Nanobody variants against a bacterial phosphohydrolase

The target is a bacterial phosphohydrolase, possibly one domain of it: MSEVPLTSTVTCPNCGKKTEETMPEDSCQYFWECPHCGEVLKAKQEDCCVFCSYGDTACPPVQQDQHCC

The starting nanobody, numbered sequentially like the target: QVQLVESGGGLVQAGGSLRLSCAASGRTDSISIMGWFRQAPGKEREIVGAILLKYDLTYYADSVRGRVTISRDYAQNTVYLQMNSLKPEDTAVYYCAAGVNALGGDIRRDSEYDYWGQGTQVTVSS

Predicted starting complex, target first:
């Protein structure tokens, strides 16, 4: 039994800075506020969560082949 | 204590348009997101769309994308759902919902919303 990764490093498209985030285990977070510049992101149209759009690791439900949308 | 009151529901022919309103009252300064949900007979309640109030950022479900618009009136604490090109499949009870903690959550889940209106019926006939 392996645990899904719960962290993702988000790259803010507004300021370019990276932030390591702890993702919800069982849900798909849609909005994210950059702690460096205050820009609020939403998931891209093809994605269901902000971590799939801007992070280096997909949200946990997507990693487990579950639907977010 | 927040109260939400929907209005604007009714009977409309396919291809028509309808604008729903949700008026919020009470201690509304803590509300960060408002959403529209709907529940068709025999189906689970599903999100239609939502608006993150401070930033005016919106989300729309794929089933309605391109046909609905969420807007707000800051002076009256009212959020609107404009629905165009209505189809019989859009027939449902439409609910307004409000939540206090939007940025870390899954806005499509009804458990993320703390306050709910009683719903307004929308019926789309051919």
């Amino acid at each position: 039994m392996s645990e899904v990764p719960l962290t993702s490093t988000v790259t803010c498209p507004n300021c370019g800075k990276k932030t390591e985030e702890t993702m919800p285990e069982d849900s798909c977070q849609y909005f994210w506020e950059c702690p460096h510049c205050g820009e609020v992101l939403k998931a891209k149209q093809e994605d269901c969560c902000v971590f799939c759009s801007y992070g280096d690791t997909a949200c946990p439900p997507v990693q487990q082949d579950q639907h977010c949308c | 204590q927040v109260q939400l009151v929907e209005s604007g529901g009714g009977l409309v022919q396919a291809g028509g348009s309808l604008r729903l309103s949700c008026a919020a009252s009470g201690r509304t300064d803590s509300i960060s997101i408002m959403g529209w949900f709907r529940q068709a007979p025999g189906k689970e309640r599903e999100i239609v769309g939502a608006i993150l109030l401070k930033y005016d950022l919106t989300y729309y479900a794929d089933s309605v994308r391109g046909r609905v618009t969420i807007s707000r009136d800051y002076a009256q604490n009212t959020v609107y759902l404009q629905m165009n090109s209505l189809k019989p499949e859009d027939t449902a009870v439409y609910y307004c919902a409000a939540g206090v903690n939007a940025l870390g959550g899954d806005i499509r889940r009804d458990s993320e919303y703390d306050y709910w209106g009683q719903g307004t019926q929308v019926t789309v006939s051919s």

All structures and outcomes here are computed predictions, untested by experiment.

The first mutant has leucine in place of Tyr59, methionine in place of Leu103 and tyrosine in place of Ile107. The original binder residues cover the target's Tyr30, Phe31 and Glu33, and Leu103 hydrogen-bonds through the backbone to its Gln29. It would seem that these changes leave predicted affinity lower. No reliable pose emerges, so the cause is unclear.

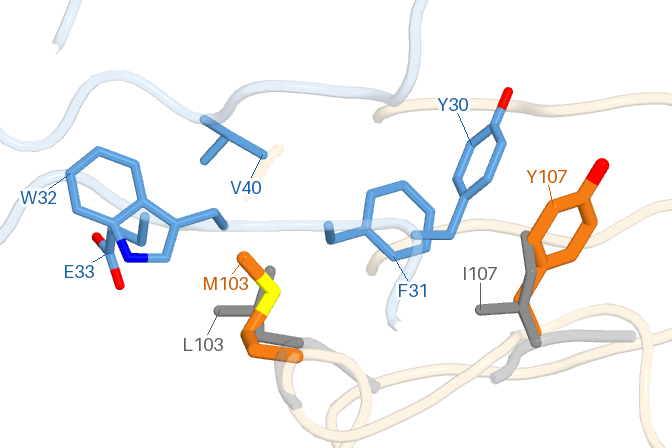
Methionine at 103 and tyrosine at 107 near target Tyr30, Phe31 and Glu33, with old side chains gray, new ones orange and target residues blue. These views use one predicted model apiece and draw its polar contacts as dashes; the text follows the consensus of the predictions, so the two can differ.

Next come isoleucine in place of Leu52, proline in place of Ala102 and tyrosine in place of Arg108. Leu52 rests on target Phe31, Ala102 grazes it, and Arg108 hydrogen-bonds to the backbone of target Cys28 and Cys48. Honestly, this mutant looks like a large step backward in predicted binding. The model cannot place it confidently; proline may distort the CDR3 loop.

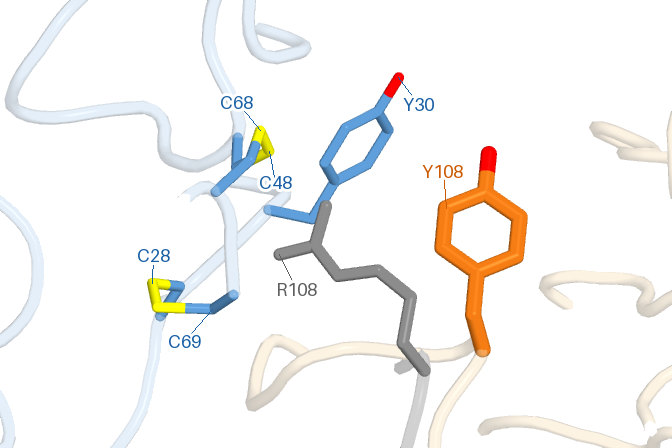
Tyrosine at 108 with target Cys28, Tyr30, Cys48, Cys68 and Cys69.

Isoleucine in place of Thr58 joins serine in place of Gly104 and phenylalanine in place of Arg108. Thr58 makes a backbone hydrogen bond with target Lys42, Gly104 brushes target Pro24 and Gln29, and Arg108 bonds as above. Against the target, this is a predicted improvement, and it becomes the current lead. Ile58 keeps its bond, while Phe108 lies against target Cys28, Tyr30, Cys48, Cys68 and Cys69. That largely nonpolar patch plausibly suits a ring better than a charge.

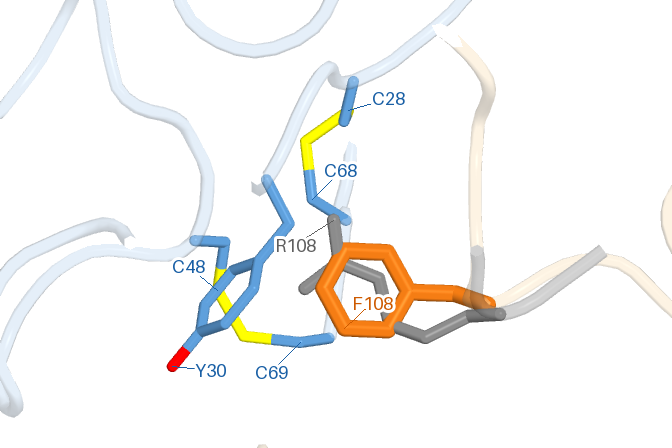
Phenylalanine at 108 with target Cys28, Tyr30, Cys48, Cys68 and Cys69.

The next mutant has lysine in place of Ser32, tryptophan in place of Tyr59 and lysine in place of Arg109. Ser32 has no lasting contact, Tyr59 touches target Tyr30 and Cys69, and Arg109 touches target Ser27 and bonds to the Asp26 backbone. Taken together, the changes appear binding-neutral in the model, and the lead stands. Only the Ser27 contact goes, suggesting that the replacements at 59 and 109 do similar jobs.

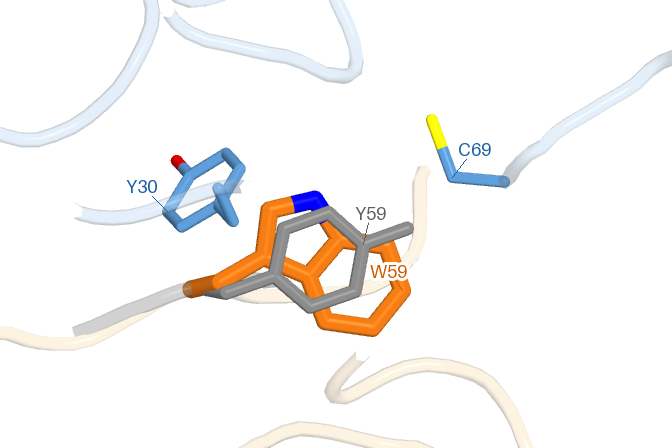
Tryptophan at 59 with target Tyr30 and Cys69.

Threonine returns in place of Ile58 and glycine in place of Ser104, with proline in place of Ile107. The outgoing residues meet target Lys42, Gln29 (lightly), and Tyr30 and Phe31, respectively. The short version: predicted binding is much worse. There is no dependable pose. Proline could bend CDR3 and uncover the two target rings, though the reversions may also count.

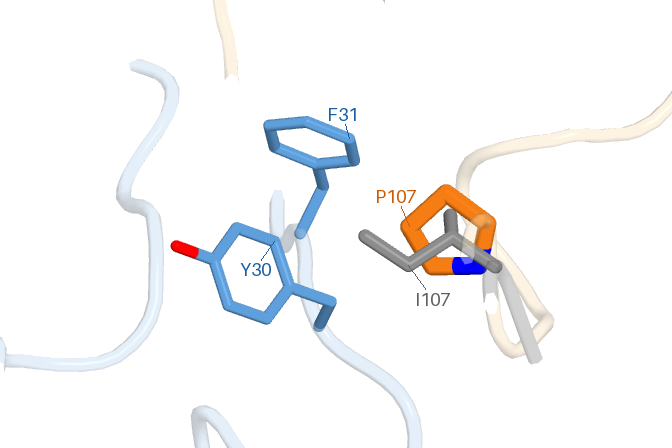
Proline at 107 with target Tyr30 and Phe31.

Now isoleucine in place of Leu52, which touches target Phe31, accompanies threonine in place of Ile58, beside target Lys42, and arginine in place of Phe108, on the cysteine patch. Per the prediction, this appears to compromise binding severely. Positions 52 and 58 keep their contacts, but Arg108 trades broad packing for backbone hydrogen bonds. That loss is a likely contributor, although both mutants with Ile52 have fared badly.

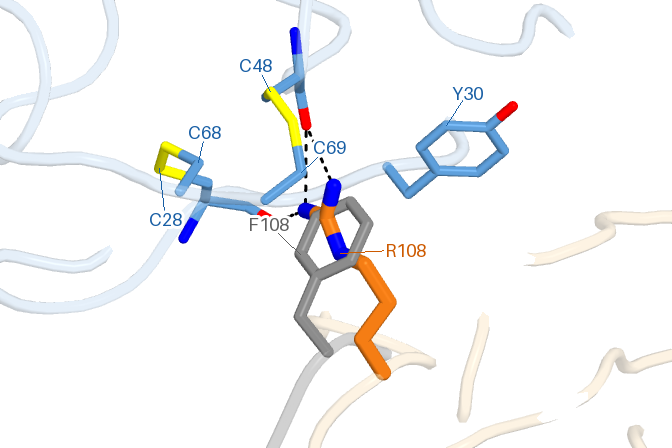
Arginine at 108 with target Cys28, Tyr30, Cys48, Cys68 and Cys69.

Tryptophan in place of Tyr59 (on target Tyr30 and Cys69) and lysine in place of Arg109 (on target Asp26 and Ser27) recur, with isoleucine in place of Gly99, which has no stable contact. It would seem that this leaves predicted affinity higher, and all three are carried forward. Trp59 and Lys109 behave as before. Ile99 stays off the target, yet binder Ile33, Leu103 and Ser104 now pack against target Phe31, Trp32 and Gln29, respectively. Ile99 may shape the loop, or Lys32 may have masked a benefit earlier.

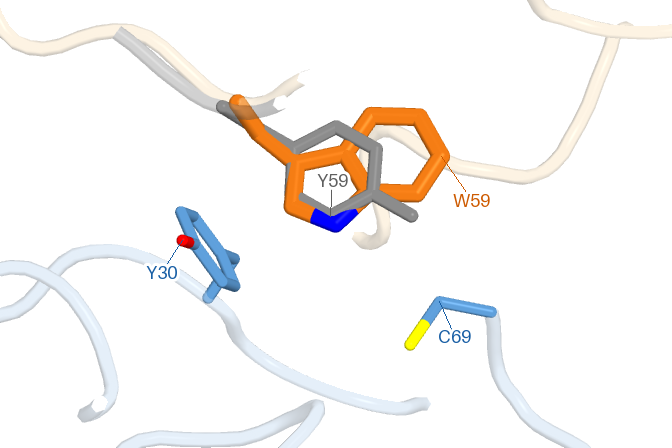
Tryptophan at 59 beside target Tyr30 and Cys69.

The following mutant has glutamate in place of Lys54, tyrosine in place of Trp59 and glycine in place of Ser104. Lys54 has no regular partner, Trp59 spans target Tyr30 and Cys69, and Ser104 meets target Gln29. Honestly, it looks like a big step backward in modelled binding. The Cys69 and Gln29 contacts vanish, and binder Leu103 leaves target Phe31. Glycine may loosen CDR3, and Glu54 may be repelled by target Glu33.

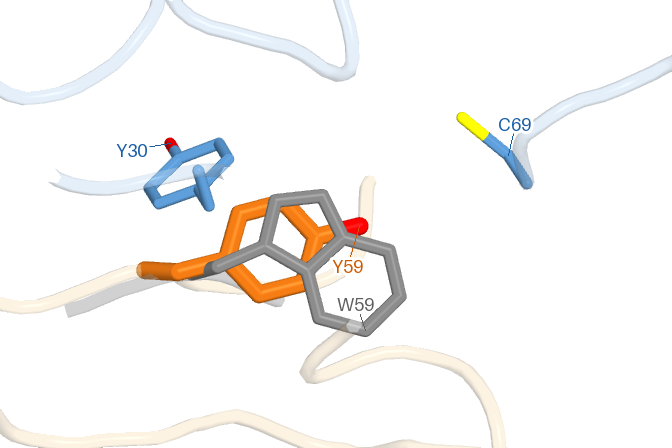
Tyrosine at 59 with target Tyr30 and Cys69.

Arginine in place of Tyr55, which rests on target Val40, is paired with serine in place of Ala102, now without a persistent contact. The prediction is an improvement on the current lead, and both changes stay. Arg55 keeps Val40 and hydrogen-bonds to the target's Gly38 backbone, binder Lys54 gains a salt bridge with target Glu33, and Ser102 stays clear. Positive charge probably suits this acidic edge.

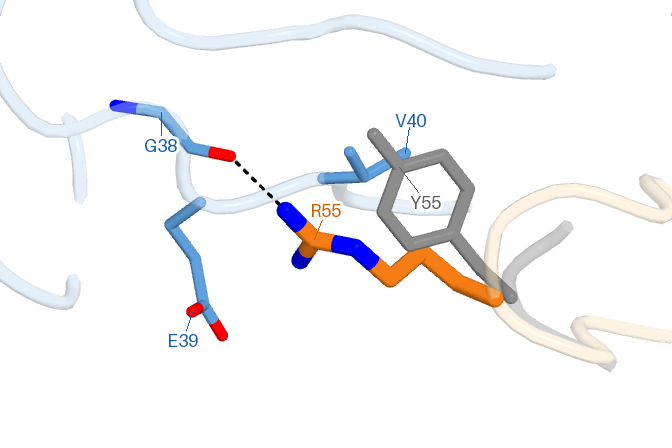
Arginine at 55 with target Gly38, Glu39 and Val40.

Next are methionine in place of Ile33, on target Phe31, and aspartate in place of Ser104, on target Gln29. As a pair, they appear to strongly disfavor binding in the model. Both contacts survive, so they do not explain the drop. An added negative charge may sit poorly against this acidic target.

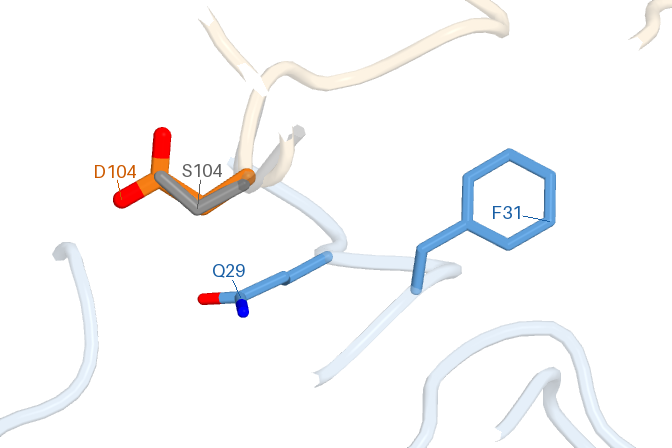
Aspartate at 104 with target Gln29 and Phe31.

Tyrosine goes in place of both Ile58, backbone-bonded to target Lys42, and Gly105, which skims target Ser27 through Tyr30. The short version: binding is predicted to be far weaker. The bond persists and Tyr105 makes only glancing contact. The contacts offer little explanation, though either ring may be too bulky.

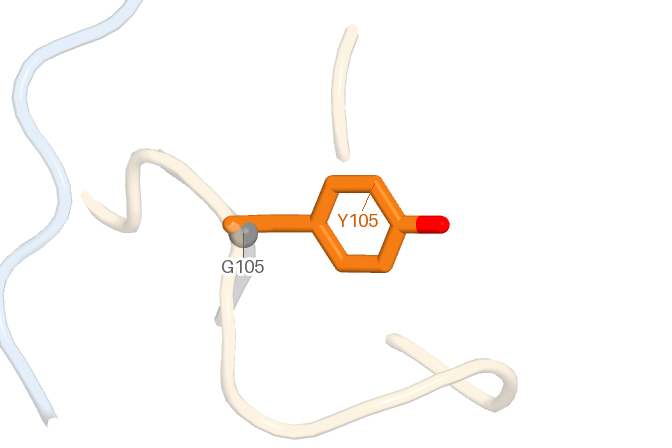
Tyrosine at 105, with no target residue close enough to draw.

At the same sites, with the same starting contacts, come valine in place of Ile58 and serine in place of Gly105. Per the prediction, these appear neutral, and the lead is unchanged. Val58 keeps the Lys42 bond and Ser105 only skims the target, consistent with both positions accepting modest side chains.

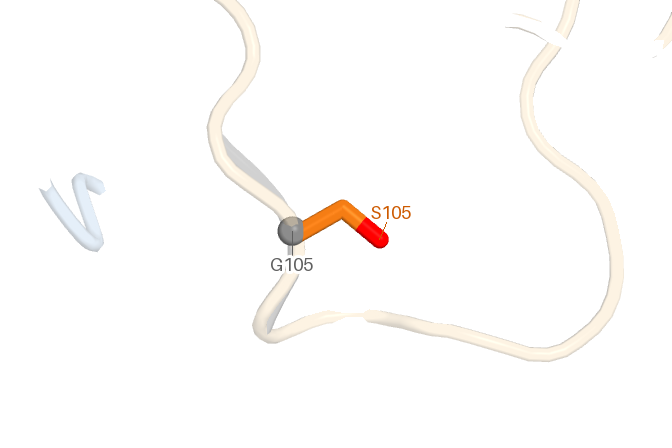
Serine at 105, with no target residue near enough to show.

Another mutant has arginine in place of Lys54, tyrosine in place of Arg55 and tyrosine in place of Phe108. The old residues engage target Glu33, Gly38 and Val40, and the cysteine patch with Tyr30. It would seem that predicted affinity stays where it was, and so does the lead. The salt bridge and Gly38 bond disappear, while Tyr108 covers the patch and bonds to the target's Cys48 backbone. Gains and losses may cancel.

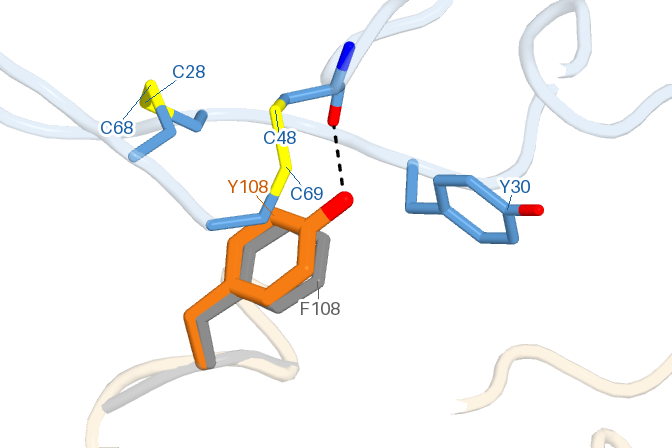
Tyrosine at 108 among target Cys28, Tyr30, Cys48, Cys68 and Cys69.

Phenylalanine in place of Leu57, which touches target Phe31 and Val40, comes with leucine in place of Phe108, on the cysteine patch. Honestly, this looks like a major step backward for predicted binding. Phe57 also reaches target Leu41 and Lys42, but binder Ile58 loses its backbone bond, and Leu108 scarcely reaches the patch. The ring at 57 may crowd the strand, while leucine may be too small to replace the ring at 108.

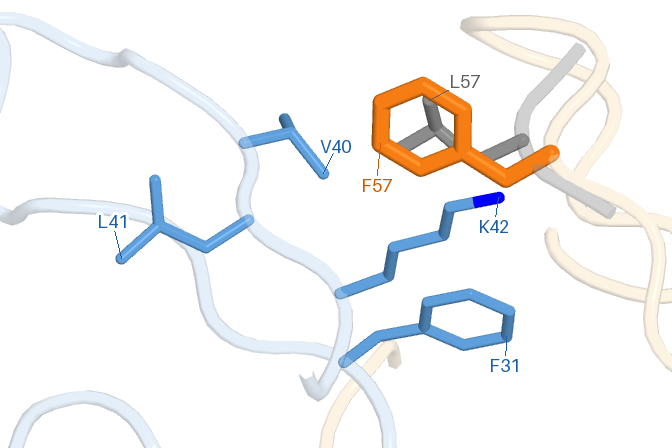
Phenylalanine at 57 with target Phe31, Val40, Leu41 and Lys42.

Glycine in place of Ser104, tyrosine in place of Phe108 and arginine in place of Lys109 come next, at positions touching target Gln29, the cysteine patch and Asp26. The prediction is a regression from the current lead. Arg109 keeps the Asp26 bond, Tyr108 bonds to Cys48 but misses Tyr30, and Gly104 lets go of Gln29. Glycine is the likeliest cause, since every mutant restoring it has declined.

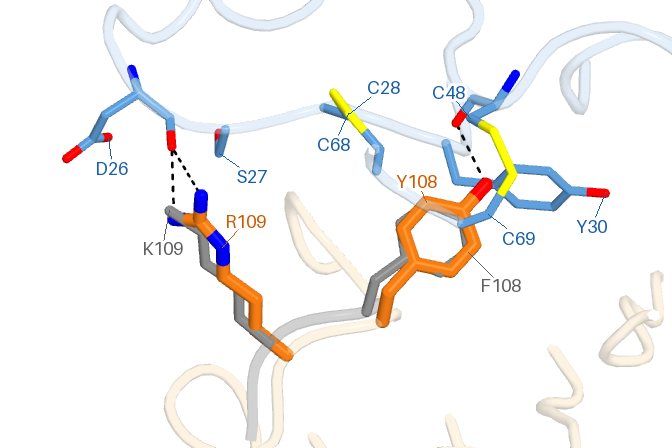
Tyrosine at 108 and arginine at 109 with target Asp26, Tyr30, Cys48, Cys68 and Cys69.

Aspartate in place of Arg55 joins tyrosine in place of Leu57 and asparagine in place of Lys109. The old residues hold target Gly38, Val40, Phe31 and Asp26. Together, the changes appear to disfavor modelled binding heavily. Asp55 forms a salt bridge with target Lys42 and Tyr57 bonds to target Tyr30, but Asn109 loses contact, binder Leu103 leaves target Phe31 and Trp32, and Ile58 loses its bond. Again, a ring at 57 may displace its neighbors.

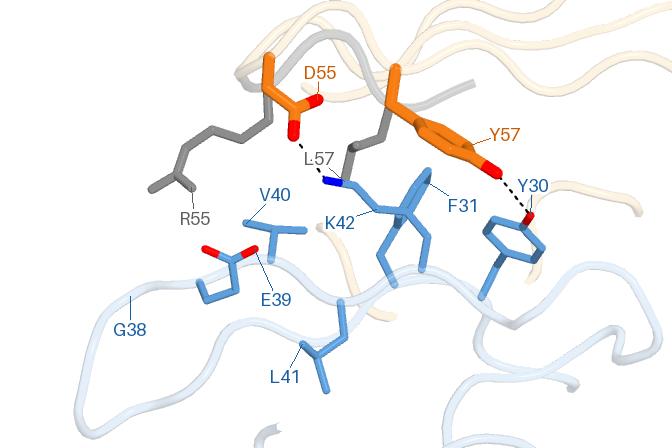
Tyrosine at 57 and aspartate at 55 with target Tyr30, Phe31, Val40 and Lys42.

The best design is the lead that adopted Arg55 and Ser102, and it also carries Ile58, Trp59, Ile99, Ser104, Phe108 and Lys109. It has a confidently modelled interface and is predicted to bind far better than the start: QVQLVESGGGLVQAGGSLRLSCAASGRTDSISIMGWFRQAPGKEREIVGAILLKRDLIWYADSVRGRVTISRDYAQNTVYLQMNSLKPEDTAVYYCAAIVNSLSGDIFKDSEYDYWGQGTQVTVSS

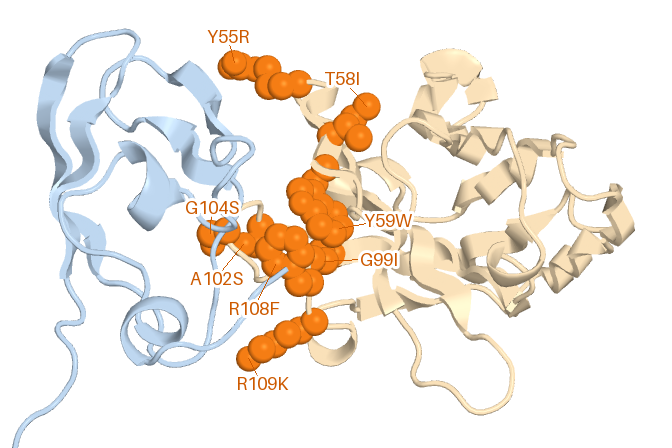
The final complex, with the target pale blue, the binder pale orange and the changed side chains as orange spheres.

The predictions favor hydrophobic cover for target Tyr30, Phe31 and Trp32, supplied by binder Ile33, Leu52, Leu57, Trp59, Leu103 and Ile107, and an aromatic ring at 108 on the cysteine patch. Around this core they favor serine at 104 against target Gln29, a modest side chain at 58 with its backbone bond to target Lys42, and a long basic residue at 109 reaching the target's Asp26 backbone. Positive charges at 54 and 55 fit but seem replaceable. Although no change was tested alone, the predictions argue against new acidic residues, prolines in CDR3, isoleucine at 52, rings at 57, 58 or 105, glycine at 104, and leucine or arginine at 108.